The target is a DUF222 domain-containing protein from Actinomycetes.

Target sequence: MTSFAGWSAAELTALAKALHEARFAHEPNDSLVWQSPTVIDLHVAALQELERRRPRRPGSGAPSNGERWLRWRGRPEQEVVVRNLARDPELLQRCRDEGAPFVRALLRPFILEDADVDAILSQARATDRWPDGDADSDERTPAP

Starting nanobody, numbered sequentially along the chain: EVQLVESGGGLVQAGGSLRLSCVASGITIKNDYLAWYRQPPGNERDWVATIWPGRTGYADSVKGRFTVSRDNAKNTLYLQMNSLEPEDTATYYCWDFFERIWGQGTLVTVSS

Co-folded model of the target and the binder:
């Protein structure tokens, strides 16, 4: 992205929320969207710009180590990513073939250690073999 | 200004229950991505639970015991903690992902 000049913090926040939802909130997800390098780059750029603009806040718990909130370990997005990878054998195979650098790039801006990558790939394989049987995500909502 | 304020922590015996609250001001939490994290003594902050539109998520260690919810009228996020174990001892923080704000934390101590 060239610039967010002229964007308000509210506009950037709305963009970041929309991109996060598009990438991580849906089962099944849209593979054109959630793994798109363009969508990923825009998402990362919006969050980086918001971080650059962050005012010093007197509130308790103000981040003293910003990178910790981007750590993958323990994030709820993992279950969504694992289930979506289990539905996409071609992408899962690509993750295995290209290894941790590809997985890290796919999941930017989040910060993954090798153990996080291994957990995702192991769980996606186990989910594929194990009857997940209770839900294909949140499809209990009736169709209109 | 945007603030998150946790409360409801305290000392509780193993097997007990506790409900934490996180009151937001300066933002509306409806349709927001909110989470609870905890920091055990001497350790890093770990994810506990998240609520976002149409979905909740839980760390494996708390699944079935903890429930995250929100009350839009009170602009408050809750964490209901049941069947507490000594391993649940930590300072609990609420987190707004897109505002990138932590609350000040509330200490939960679970004694055996």
């Amino acid at each position: 992205m060239t610039s967010f000049a002229g964007w308000s913090a509210a506009e950037l926040t709305a963009l970041a929320k929309a991109l996060h939802e598009a990438r991580f909130a849906h089962e099944p997800n849209d593979s054109l969207v959630w793994q798109s390098p363009t969508v990923i780059d825009l998402h990362v750029a919006a969050l980086q710009e918001l971080e650059r603009r962050r005012p010093r806040r007197p509130g308790s718990g103000a981040p003293s180590n910003g990178e910790r909130w981007l750590r993958w370990r323990g994030r709820p997005e993992q279950e969504v990513v694992v289930r979506n990878l289990a539905r996409d054998p071609e992408l899962l195979q690509r993750c295995r073939d290209e290894g941790a650098p590809f997985v890290r790039a796919l999941l930017r801006p989040f910060i993954l250690e090798d153990a996080d990558v291994d957990a995702i790939l192991s769980q996606a394989r186990a989910t594929d073999r194990w009857p997940d049987g209770d839900a294909d995500s949140d499809e209990r909502t009736p169709a209109p | 200004e945007v603030q998150l304020v946790e409360s409801g922590g305290g000392l509780v015996q193993a097997g007990g229950s506790l409900r934490l609250s996180c009151v937001a001001s300066g933002i509306t939490i409806k349709n927001d991505y909110l989470a609870w994290y905890r920091q055990p003594p001497g350790n890093e902050r770990d994810w506990v639970a998240t609520i976002w539109p149409g979905r909740t998520g839980y760390a494996d260690s708390v699944k079935g015991r903890f429930t995250v919810s929100r009350d839009n009228a009170k602009n408050t996020l809750y964490l209901q903690m049941n069947s507490l174990e000594p391993e649940d001892t930590a300072t609990y923080y609420c987190w707004d992902f897109f505002e990138r704000i932590w609350g000040q934390g509330t200490l939960v101590t679970v004694s055996s």

Every structure and outcome below is a computed prediction, and none rests on a binding measurement.

## Design 1

What happens when F97G removes an aromatic side chain from the binder's CDR3?

Prediction: The design is predicted to bind much more weakly. Phe97 packs against the target's His20 and Trp69, whereas the glycine variant has no reliable pose. Glycine probably leaves a gap beside these rings and loosens the loop. The starting design remains the current lead.

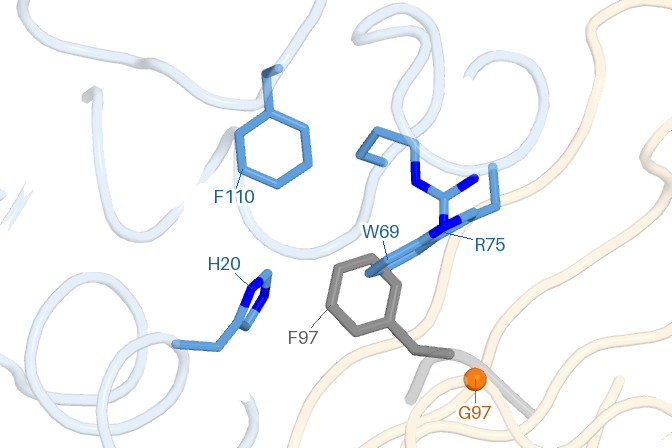
F97G near target His20 and Trp69, with the old side chain gray, the new one orange and target residues blue. Here and below, any dashes link polar atoms that lie close in one sampled model; the text counts only contacts that most of the models share.

## Design 2

How does R55Y, in CDR2, affect binding?

Prediction: Much weaker binding is expected, so the change is dropped. Arg55 forms a salt bridge with target Glu27 and lies against Val80. Tyrosine cannot supply that positive charge, which may be why no convincing complex emerges.

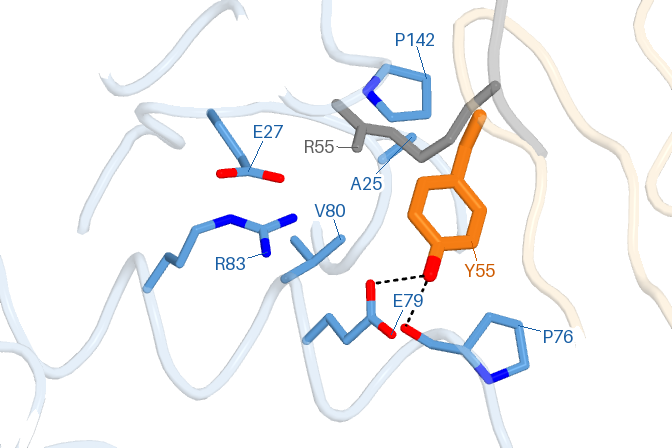
R55Y with target Glu27, Pro76 and Val80.

## Design 3

What follows from R100M, which trades a CDR3 charge for a flexible nonpolar chain?

Prediction: This design is predicted to bind more tightly and becomes the current lead. Arg100 makes a salt bridge with target Glu51 and a hydrogen bond to the backbone of Leu50, but sits near the like-charged Arg54. Met100 gives up those polar bonds, keeps the packing on target Leu50, Glu51 and Trp69, and adds Leu47 and Arg54. The binder's Phe97 also reaches Leu47. Better nonpolar packing and relief from repulsion seem to outweigh the lost bonds.

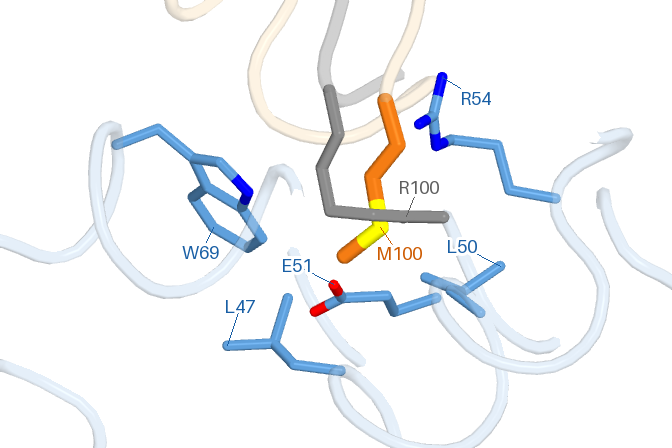
R100M among target Leu47, Leu50, Glu51, Arg54 and Trp69.

## Design 4

With Met100 in place, what does F97L do in CDR3?

Prediction: The variant is predicted to bind more weakly, and Phe97 stays. In the current lead its ring meets target His20, Leu47, Trp69, Leu70 and Phe110, while leucine retains only Trp69. Being hydrophobic is apparently not enough, as the site seems to need the reach of a broad ring.

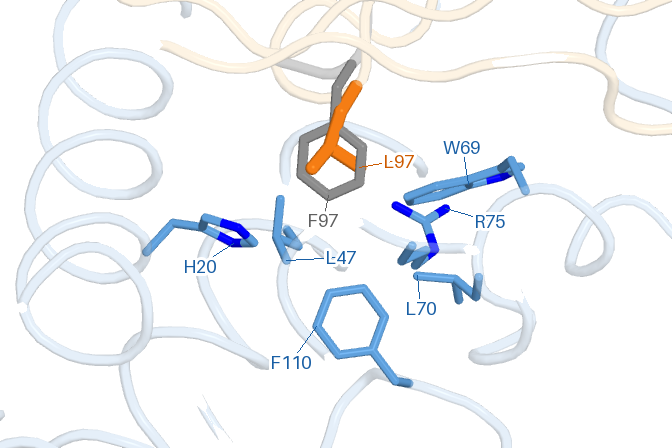
F97L with target His20, Leu47, Trp69, Leu70 and Phe110.

## Design 5

What is the joint effect of R55F/T56L/F98T, spanning CDR2 and CDR3?

Prediction: Binding is predicted to be far weaker, and all three changes are discarded. The variant cannot be placed on the target with confidence. It gives up Arg55's salt bridge to target Glu27 and the Phe98 ring that rests on Ala16, Lys17, His20 and Leu47, while Thr56 only grazes target Pro76. Either of the first two losses could matter, but this design cannot separate them.

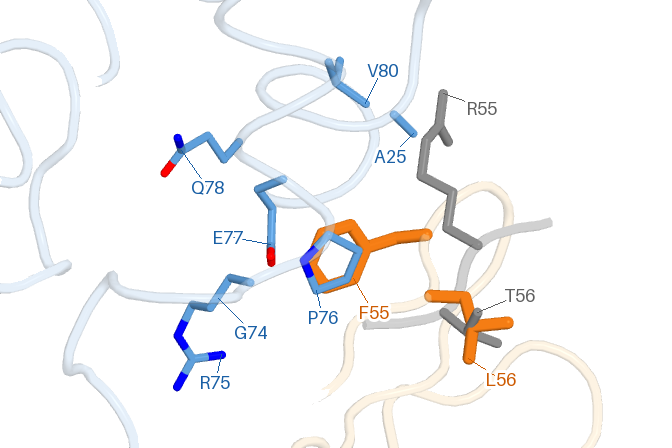
R55F and T56L laid onto the earlier design's pose, near target Pro76, Glu77 and Val80.

## Design 6

How does a negative charge fare in CDR3, with M100D?

Prediction: The design is expected to bind much more weakly, so Met100 is kept. No dependable pose is found. Aspartate might in principle pair with target Arg54, but it is short, costly to bury beside Leu47, Leu50 and Trp69, and likely to be repelled by Glu51.

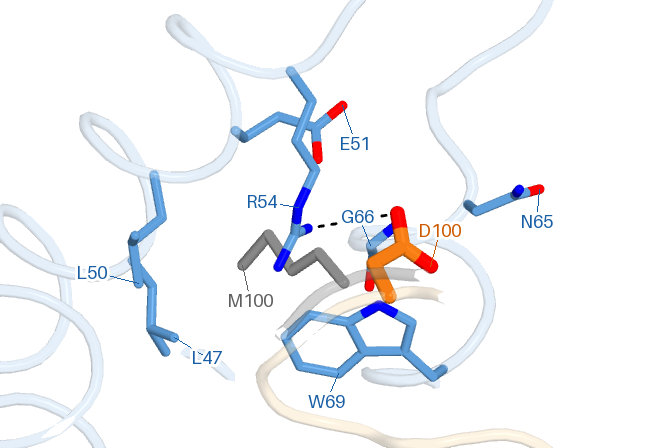
M100D with target Leu47, Leu50, Glu51, Arg54 and Trp69.

## Design 7

What comes of K30G/P53L/E99Q, one change in each CDR?

Prediction: The combination is predicted to bind much more tightly and takes over as the current lead. Pro53 has no consistent contact, whereas Leu53 packs against target Glu21. Position 30 stays clear of the target, and position 99 only brushes Thr13 before and after.

Elsewhere, the binder's Trp52 gains packing on Glu21, its Trp95 meets Arg54, and its Asp46 forms a salt bridge with Arg68. Replacing proline may let CDR2 settle against the helix carrying Glu21, but no single change can be credited.

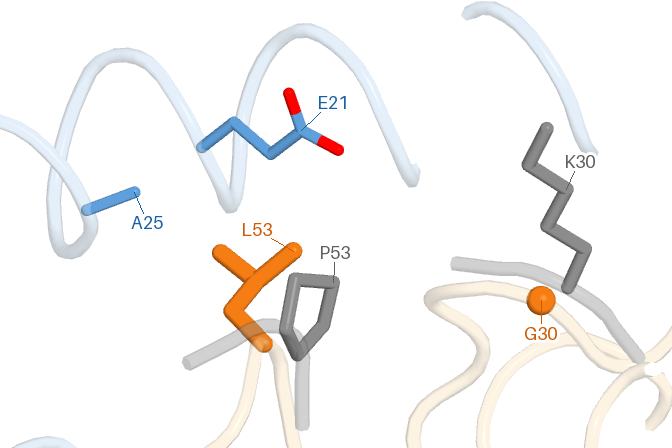
P53L and K30G, with target Glu21 and Ala25.

## Design 8

How does the binder respond to G57D/F98W/I101L, in CDR2 and CDR3?

Prediction: It is predicted to bind far more weakly, and the current lead stands. Trp98 touches the same target residues as Phe98, and Asp57, like the glycine, makes only glancing contact. Leu101 loses isoleucine's packing on target Pro55.

The binder's Tyr33 and Phe97 also come away from His20, and its Trp95 from Arg54, although its Trp52 gains Pro76. The bulkier ring at 98 may displace its neighbours, but the other changes could also be responsible.

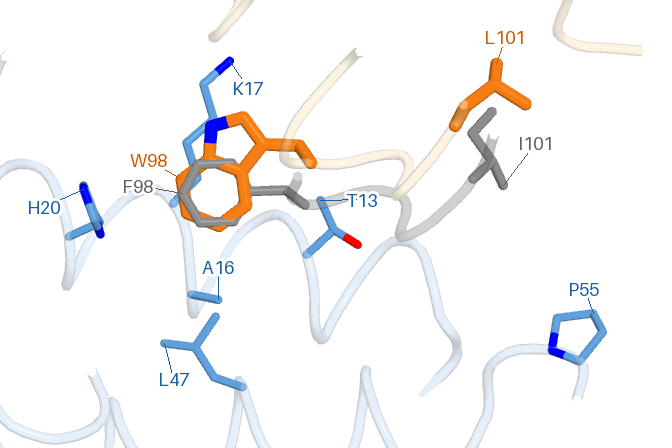
F98W and I101L with target Ala16, Lys17, His20, Leu47 and Pro55.

## Design 9

What does F98S, a small polar residue in CDR3, do on its own?

Prediction: Much weaker binding is predicted, and Phe98 is retained. Serine still touches target Lys17 but no longer reaches Ala16, His20 or Leu47. The binder also loses Tyr33's hydrogen bond to Arg75 and Met100's packing on Arg54, while its Trp102 picks up Pro63. The ring probably both covers this helical surface and steadies the wider interface.

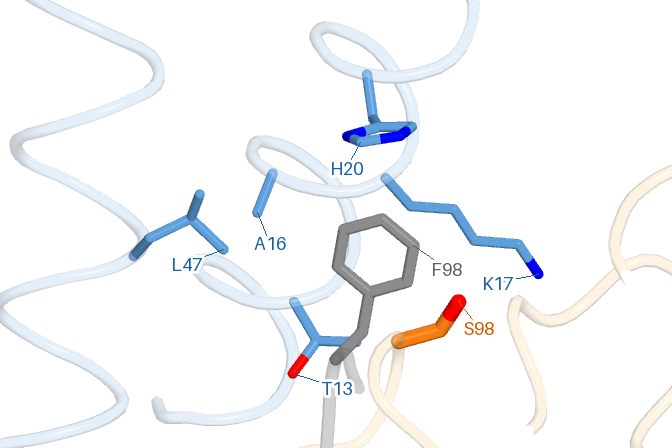
F98S with target Ala16, Lys17, His20 and Leu47.

## Design 10

Does T56I, in CDR2, alter binding?

Prediction: Predicted binding is about the same, so Thr56 stays. Both side chains merely skim target Pro76, leaving the more hydrophobic isoleucine little surface to bury.

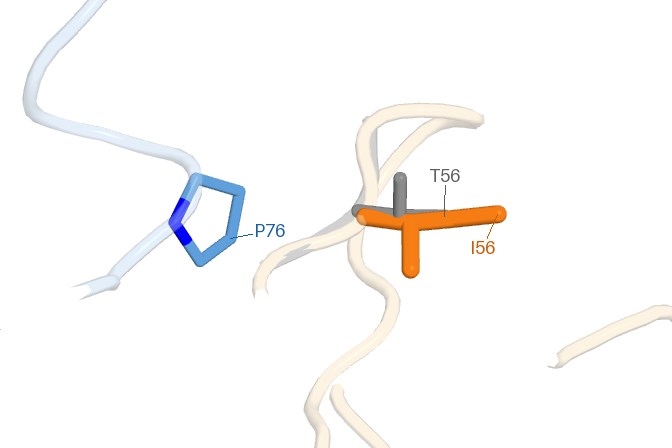
T56I beside target Pro76.

## Design 11

What is the effect of lengthening a CDR1 acid with D32E?

Prediction: The design is expected to bind about as tightly as the current lead, which keeps Asp32. Either acid forms a salt bridge with target Lys17, whose flexible chain can presumably accommodate both lengths. The binder's Arg45 and Trp102 gain contact with target Gly61 and its Trp95 loses Arg54, with no clear net effect.

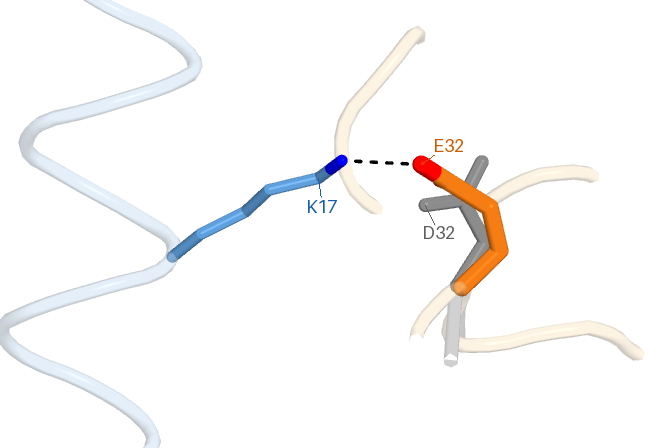
D32E beside target Lys17.

## Design 12

What happens when G54E adds a charge to CDR2?

Prediction: Binding is predicted to be essentially unchanged, and the change is not adopted. Neither residue has a lasting contact with the target, so the glutamate probably stays in solvent.

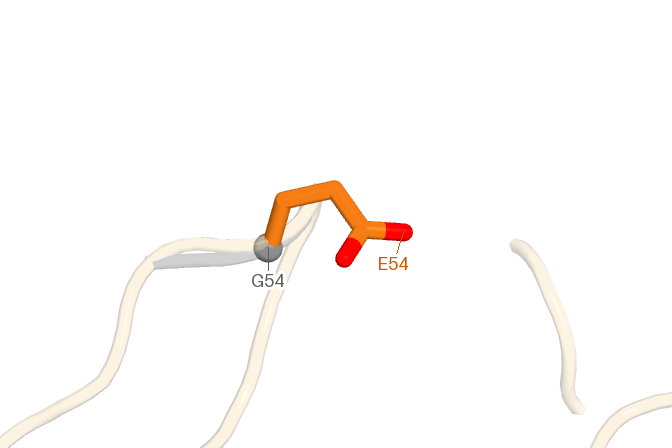
G54E, with no target residue close enough to be drawn.

## Design 13

How does F98R, a long, positively charged side chain in CDR3, compare?

Prediction: This variant is predicted to bind much more weakly and is set aside. Its placement on the target is uncertain. Arginine would bring a like charge close to target Lys17 and lacks the nonpolar face that Phe98 presents to Ala16, His20 and Leu47, so size alone seems insufficient.

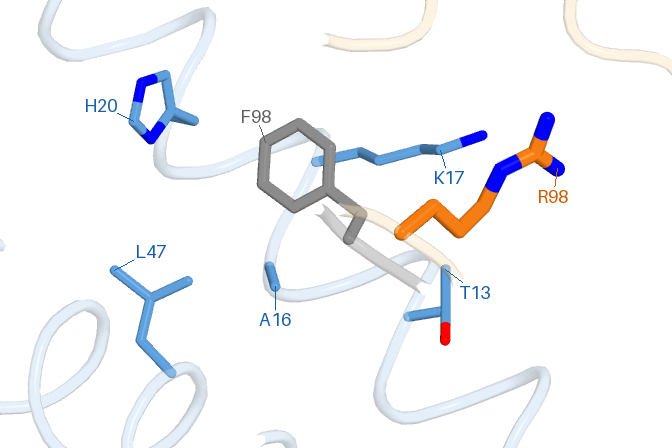
F98R laid onto the earlier design's pose, near target Ala16, Lys17, His20 and Leu47.

## Design 14

What results from Y33F/L53F/F97V, across the three CDRs?

Prediction: Far weaker binding is expected, leaving the current lead in place. Phe33 packs on target His20, Arg75, Pro76 and Glu77, but lacks tyrosine's hydrogen bonds to Arg75 and Glu77. Phe53 keeps target Glu21 and adds Ala25. Val97 holds Trp69 but loses His20 and Leu47, and the binder's Met100 slips off Trp69.

The loss at 97 echoes F97L, though the missing hydroxyl or the larger residue at 53 may contribute.

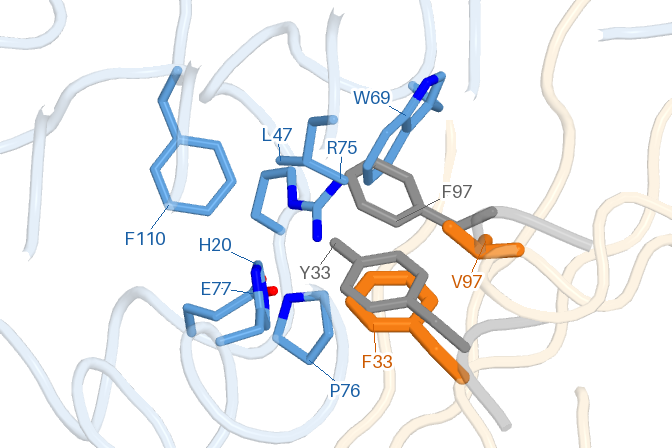
Y33F and F97V with target His20, Leu47, Trp69, Arg75 and Glu77.

## Design 15

What does W52V/W95S/F98E do by replacing aromatics in CDR2 and CDR3?

Prediction: The design is predicted to bind much more weakly, and none of its changes is kept. It yields no trustworthy pose. In the current lead, Trp52 covers target His20, Glu21, Phe24, Ala25 and Glu77, and Trp95 lies against Arg54, Asn65 and Trp69. Smaller residues probably leave these surfaces uncovered. Since other replacements of Phe98 are very costly alone, the tryptophans' share is unknown.

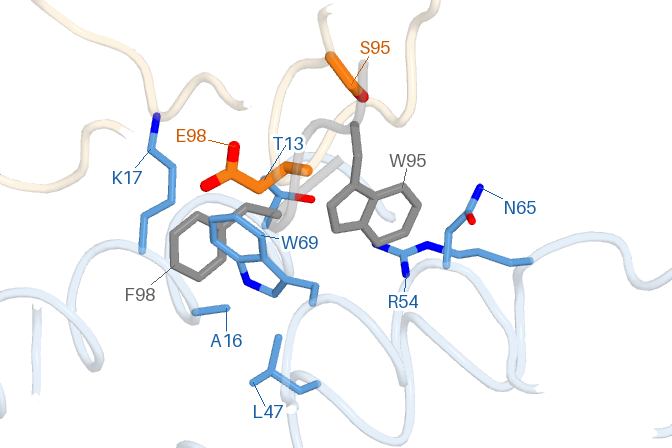
F98E and W95S with target Ala16, Lys17, Leu47, Arg54, Asn65 and Trp69.

## What the predictions favor

The best design overall is design 7, carrying K30G/P53L/E99Q/R100M. It is predicted to bind much more tightly than the starting nanobody, with a confidently modelled interface.

Final sequence: EVQLVESGGGLVQAGGSLRLSCVASGITIGNDYLAWYRQPPGNERDWVATIWLGRTGYADSVKGRFTVSRDNAKNTLYLQMNSLEPEDTATYYCWDFFQMIWGQGTLVTVSS

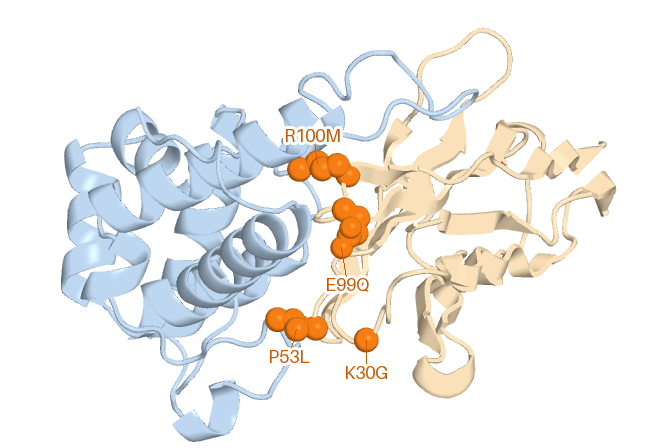
The whole final complex, with the target pale blue, the binder pale orange and side chains that differ from the start as orange spheres.

The predictions favor nonpolar CDR3 side chains against the target's helical surface around His20, Leu47 and Trp69. Phenylalanine suits binder positions 97 and 98, and methionine suits 100. Trp52 and Trp95 extend this packing, and Leu53 meets target Glu21, though none of these is tested alone.

Around that core, the models favor keeping complementary polar groups: Arg55 for target Glu27, either acid at 32 for Lys17, and probably Tyr33 for Arg75 and Glu77. Binder positions 54 and 56 tolerate the changes tried but gain nothing from them.

The changes to avoid are smaller side chains at binder position 97, a small polar or positive residue at 98, a charge at 100 (especially aspartate), and an aromatic in place of Arg55.